# Substitutions in a minibinder against a flavodoxin-like protein

A tryptophan, with its broad aromatic ring, sits in a loop of the target, a flavodoxin-like domain-containing protein from a Candidatus Woesearchaeota archaeon. The site also takes in neighboring loops and a helix bearing hydrophobic and basic side chains. The binder has 63 residues in three helices. All structures and binding outcomes here are computed, not measured.

Target sequence: MKILVTYYSRSANTKTVAQKIAKNLGADFEEIIDKKNRTRKIVGWIIAGRDASTKKLTEISYKKDSSKYDLVLIGTPVWAWTMTPAIRTYLFENKAKIVGKKSPKLAFFCTQGGSGDQKTFIEMAQLSKKSICNLTIIDKQISDCDNSVFGFCEAIKKKLKF

Starting binder: NKLSEEEAKEIFKFLFKVLKKVEEKEEKGELDEEEGEKVMEEAIKYLEKLYKVDFDEIFKKLF

Each round makes a substitution in the baseline, the best design so far, and compares the two.

## Round 1: E37M

What happens when Glu37, in the binder's second helix, becomes methionine?

Prediction: Binding is weaker. Glu37 forms a salt bridge with the target's Arg40 and hydrogen-bonds to the backbone of Lys41, Ile42 and Val43. Methionine only grazes these residues, probably because it has no carboxylate to hold them. The binder's Glu33 also loses its bridge to Arg40, and its Met40 and Ile44 lose contact with Ile42. The starting design remains the baseline.

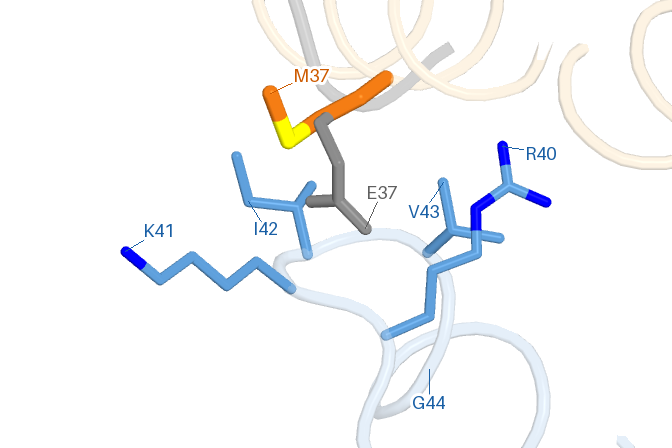
E37M near target residues Arg40 to Gly44, with the old side chain gray, the new one orange and the target's residues blue. The close-ups each come from a single predicted structure, whose polar contacts are dashed; the text counts only contacts that most of the models share.

## Round 2: E23D

How does the design fare with aspartate for Glu23, in the first helix?

Prediction: The substitution is expected to hurt. Glu23 forms a salt bridge with the target's Arg50, whereas aspartate, equally charged but one carbon shorter, hardly reaches it. Reach therefore seems to matter, although the binder also loses its Glu33 bridge and Ile44 packing, while its Lys61 gains contact with the target's Trp81. Glu23 stays.

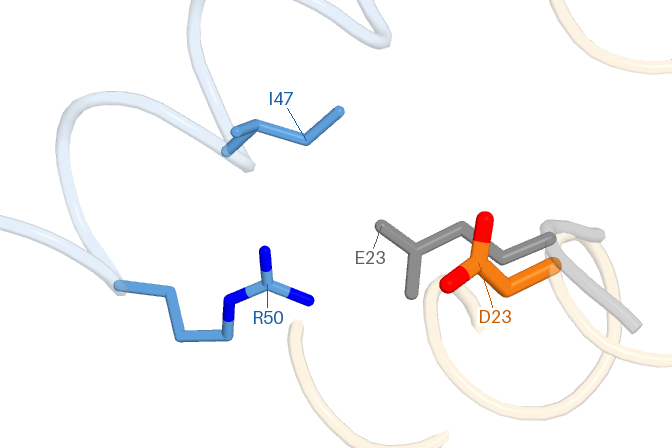
E23D beside the target's Ile47 and Arg50.

## Round 3: F12Y

What follows from turning Phe12, in the first helix, into tyrosine?

Prediction: Binding is about the same. Phenylalanine rests against the target's Trp81; tyrosine keeps that contact and adds Ala80. The shared ring probably does the work, with little gained from the hydroxyl. Phe12 is retained.

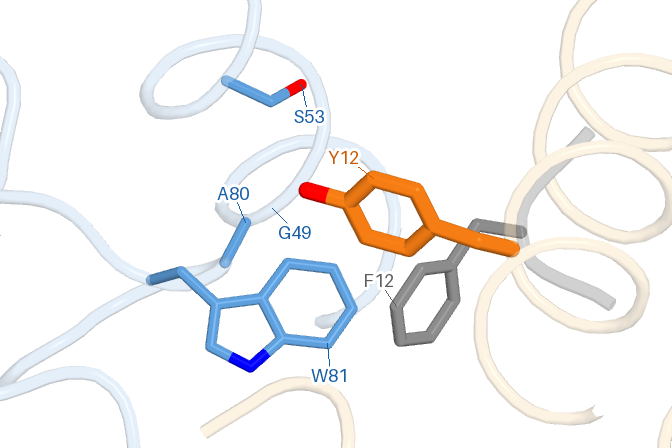
F12Y with the target's Gly49, Ser53, Ala80 and Trp81.

## Round 4: L19R

What does arginine do in place of Leu19, in the first helix?

Prediction: The change is computed to be highly unfavorable. Leucine lies against the target's Ile46, Ile47 and Arg50. With arginine, the binder cannot be placed reliably, so its contacts are unknown. A positive charge plausibly suits neither the hydrophobic isoleucines nor the like-charged Arg50. Leu19 stays.

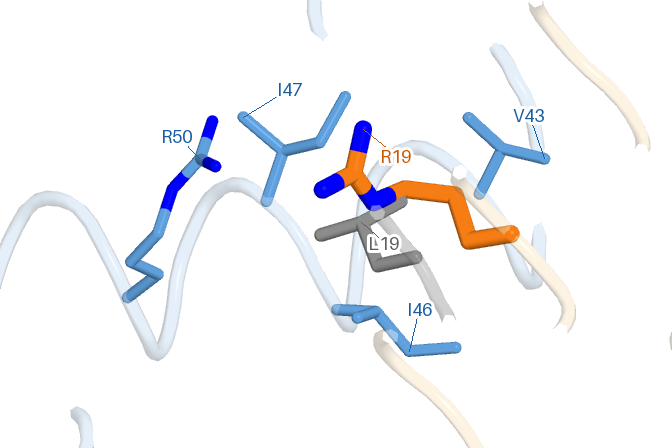
L19R with the target's Val43, Ile46, Ile47 and Arg50.

## Round 5: L19I

What if the same leucine becomes isoleucine?

Prediction: The two designs are roughly level by the score. Isoleucine keeps the target's Ile46 and Ile47 and trades Arg50 for Val43. This patch appears to accept either shape of a medium-sized aliphatic side chain. The baseline is unchanged.

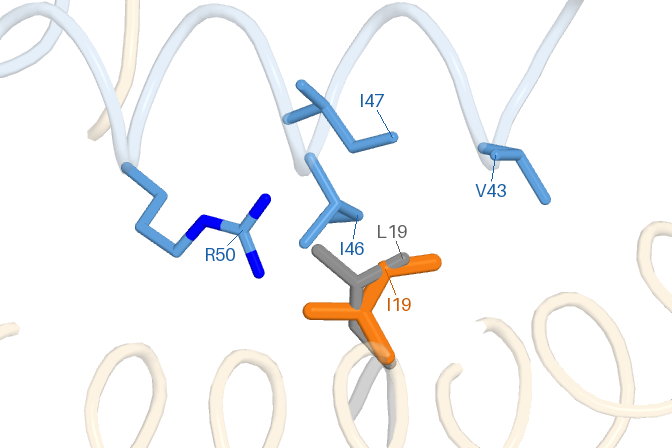
L19I with the target's Val43, Ile46, Ile47 and Arg50.

## Round 6: E26I

How does isoleucine compare with Glu26, in the first helix?

Prediction: Binding is much weaker. Glu26 pairs with the target's Arg40, while isoleucine makes no lasting contact with the target. The binder's Glu33 loses its salt bridge, backbone hydrogen bond and packing with Arg40 too, which suggests that Glu26 helps position the arginine. A new backbone hydrogen bond from binder Lys60 to target Gly114 does not compensate, and Glu26 is kept.

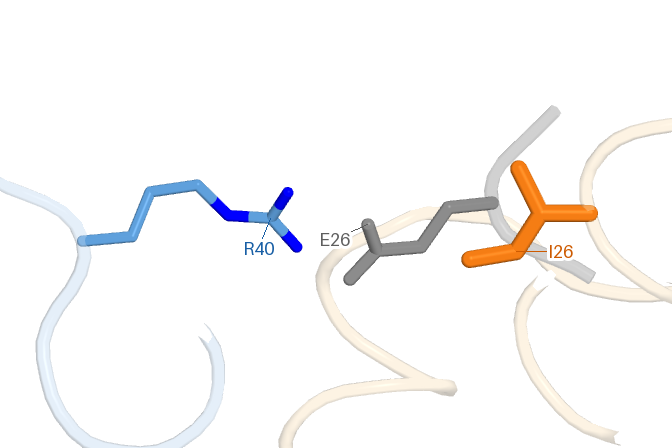
E26I beside the target's Arg40.

## Round 7: L15R

What is the effect of arginine for Leu15, in the first helix?

Prediction: This is expected to hurt considerably. Both side chains touch the target's Ile46. Elsewhere, binder Phe12 gains target Ala80 and binder Ile44 loses target Ile42. These shifts hardly explain so large a drop; the cost of placing a charge against a hydrophobic surface may. Leu15 remains.

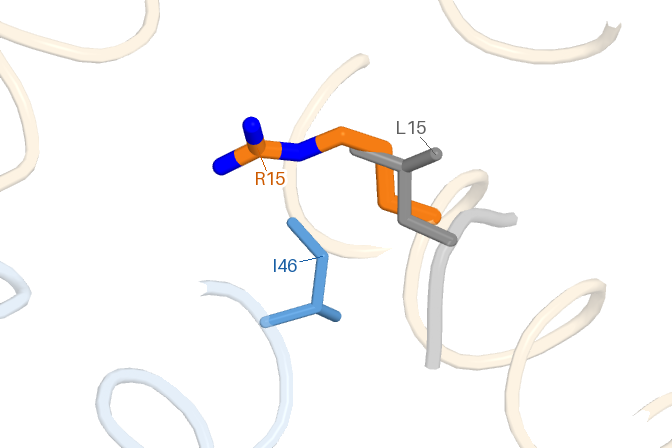
L15R beside the target's Ile46.

## Round 8: I58M

What comes of replacing Ile58, in the third helix, with methionine?

Prediction: The substitution is computed to be neutral. Neither residue has a persistent contact with the target. The target's Trp81 gains the binder's Leu62 and loses its Phe12, possibly an even exchange. The baseline keeps Ile58.

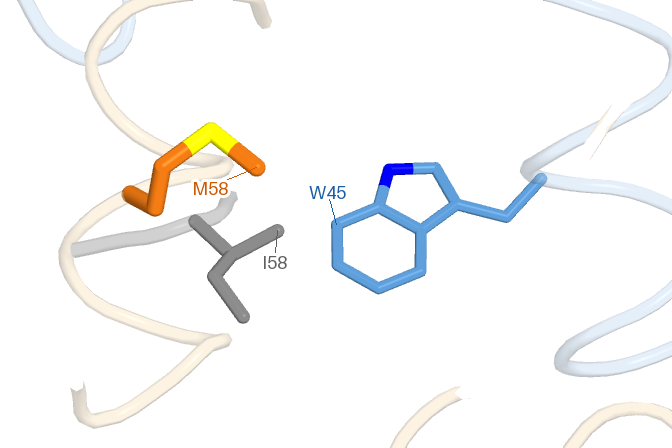
I58M with the target's Trp45.

## Round 9: F59W

How does tryptophan perform in place of Phe59, in the third helix?

Prediction: Binding is essentially unchanged. Either ring sits against the target's Trp45, and the larger one finds no additional partner. There seems to be room for the bulk but no reward for it. Phe59 stays.

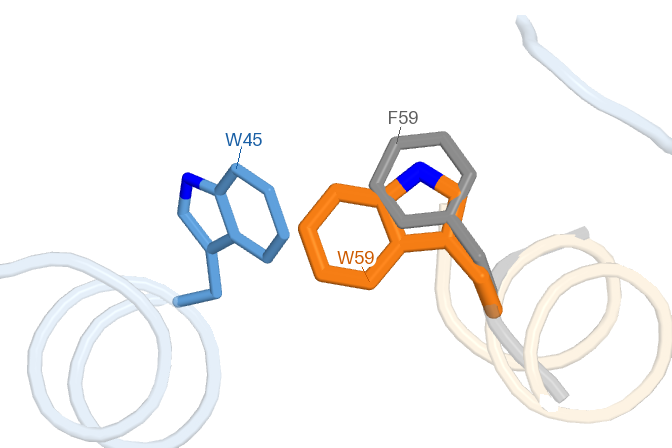
F59W beside the target's Trp45.

## Round 10: L50K

What happens when the binder's Leu50, in the second helix, becomes lysine?

Prediction: The change is expected neither to help nor to hurt. Neither side chain engages the target steadily, which probably explains why a charge is tolerated here, unlike at binder positions 15 and 19. The baseline stands.

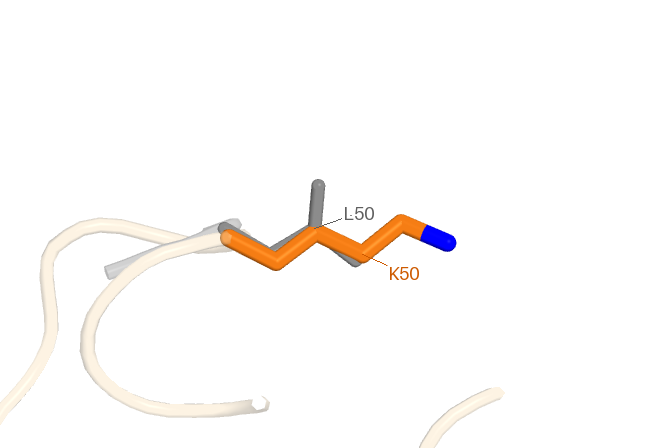
L50K, with no target residue close enough to be drawn.

## Round 11: E26A

What does alanine do at the binder's Glu26?

Prediction: The variant is inferior by the score. Alanine gives up the salt bridge to the target's Arg40, and the binder's Glu33 loses its bridge as well. Glu33 does keep its backbone hydrogen bond and packing, which may be why the loss is milder than with E26I. Both results point to a need for the acid, and Glu26 stays.

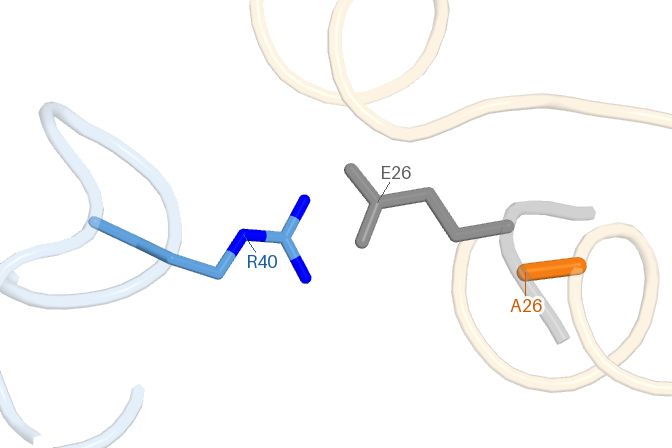
E26A beside the target's Arg40.

## Round 12: E37I

How does the binder respond to isoleucine at Glu37?

Prediction: Binding is far weaker. The salt bridge to the target's Arg40 and the hydrogen bonds to its Lys41, Ile42 and Val43 give way to glancing contact. Binder Met40 loses target Ile42, while binder Phe63 gains target Gly49. Like methionine, isoleucine cannot satisfy the backbone groups here, and its rigid, branched shape may add to the cost. Glu37 is retained.

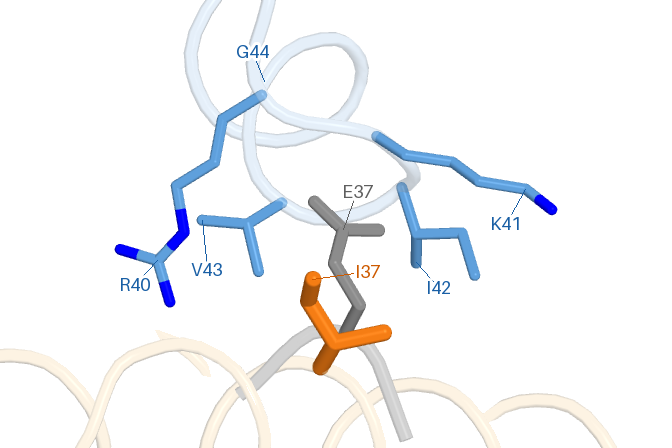
E37I near target residues Arg40 to Gly44.

## Round 13: K61R

What follows when Lys61, in the third helix, becomes arginine?

Prediction: The substitution is expected to help. Lysine only brushes the target's Trp81. Arg61 hydrogen-bonds to Trp81 through its own backbone and also hydrogen-bonds to the target's Ser115. Since the charge is unchanged, the gain probably comes from seating the end of the binder better against these loops. K61R enters the baseline.

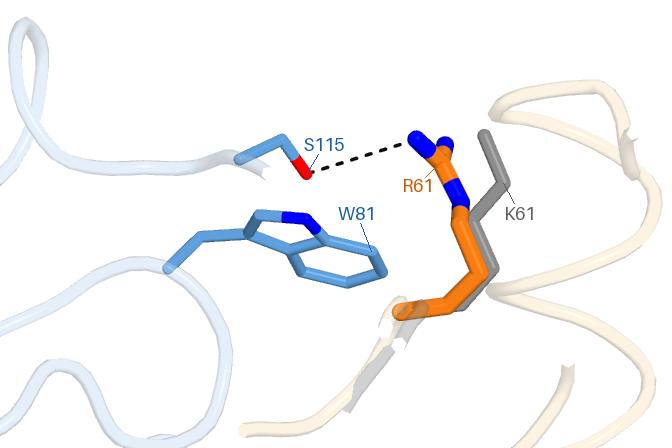
K61R with the target's Trp81 and Ser115.

## Round 14: F16L

What is the effect of leucine for Phe16, in the first helix?

Prediction: Binding is stronger. Phenylalanine contacts the target's Ile46, Gly49 and Arg50, while leucine touches only Arg50. Binder Phe12 gains target Ala80, binder Lys60 forms a backbone hydrogen bond with target Gly114, and binder Phe55 leaves target Trp45. The smaller side chain may let the binder settle more comfortably, though both gained contacts also appear in poorer variants and cannot alone explain the result. The baseline becomes F16L/K61R.

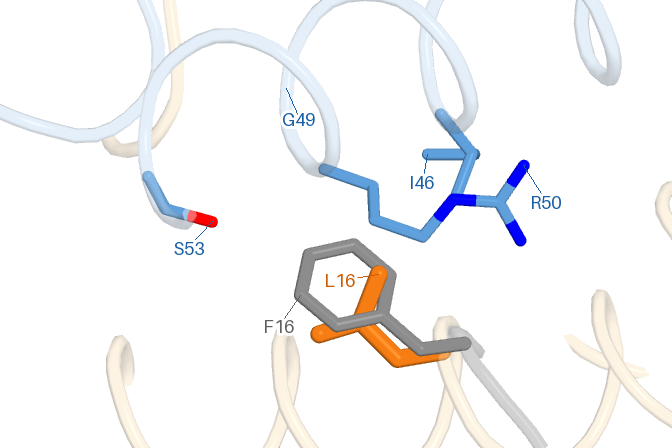
F16L with the target's Ile46, Gly49, Arg50 and Ser53.

## Round 15: L19Y

How does tyrosine fare at the binder's Leu19?

Prediction: The change is computed to be unfavorable. Tyrosine keeps the target's Ile46 and Ile47 and exchanges Arg50 for Val43. Isoleucine makes the same exchange without penalty on the earlier baseline, so the contacts do not account for the difference. The ring's bulk or its polar hydroxyl may fit poorly. Leu19 stays.

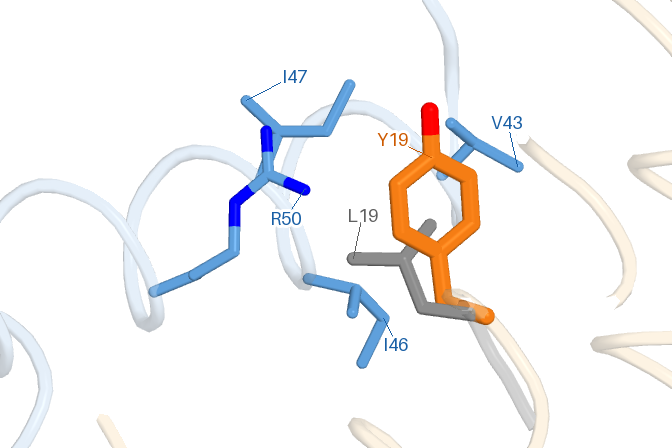
L19Y with the target's Val43, Ile46, Ile47 and Arg50.

## Round 16: E33K

What happens when Glu33, in the second helix, becomes lysine?

Prediction: Binding is much the same. The salt bridge to the target's Arg40 disappears, but lysine keeps the packing and the backbone hydrogen bond, which needs no particular side chain. This bridge thus seems dispensable, perhaps because the binder's Glu26 and Glu37 still pair with Arg40, and its loss in earlier rounds may be incidental. The baseline keeps Glu33.

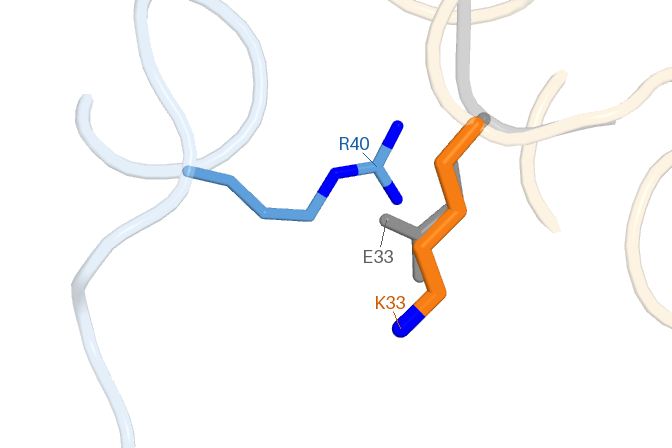
E33K beside the target's Arg40.

## The resulting design

The best design overall is F16L/K61R. It is far superior to the start by the score, and its interface is predicted with confidence.

Final binder: NKLSEEEAKEIFKFLLKVLKKVEEKEEKGELDEEEGEKVMEEAIKYLEKLYKVDFDEIFKRLF

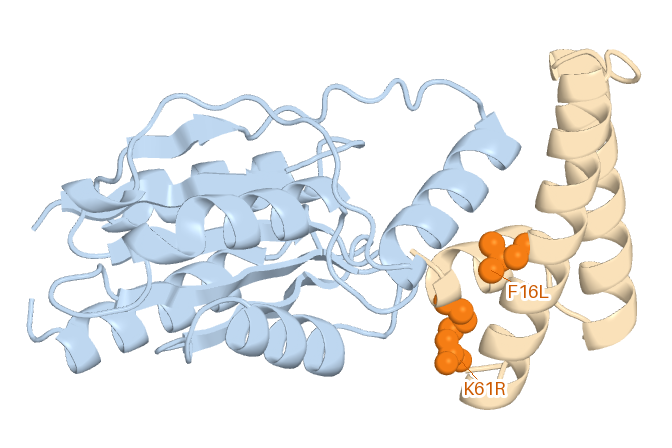
The whole final complex, with the target pale blue, the binder pale orange and the side chains changed by F16L/K61R as orange spheres.

## What this target wants from a binder

Around the target's arginines, the predictions favor glutamates. Binder Glu37 pairs with Arg40 and holds the adjoining backbone, Glu26 also pairs with Arg40, and Glu23 reaches Arg50. Hydrophobic replacements at 26 and 37 and the shorter acid at 23 are best avoided. Position 33 tolerates a charge reversal.

Against the target's Ile46, Ile47 and Arg50, they favor medium-sized aliphatic side chains: leucine at binder position 15, leucine rather than phenylalanine at 16, and leucine or isoleucine at 19. Arginine at 15 or 19 is expected to hurt badly, and tyrosine at 19 less severely.

The target's Trp81 and Trp45 meet aromatic rings at binder positions 12 and 59, where larger rings bring no predicted gain. At the binder's C-terminal end, residues 60 to 63 make backbone hydrogen bonds to the target's loops, and the predictions favor arginine over lysine at 61, next to Trp81 and Ser115.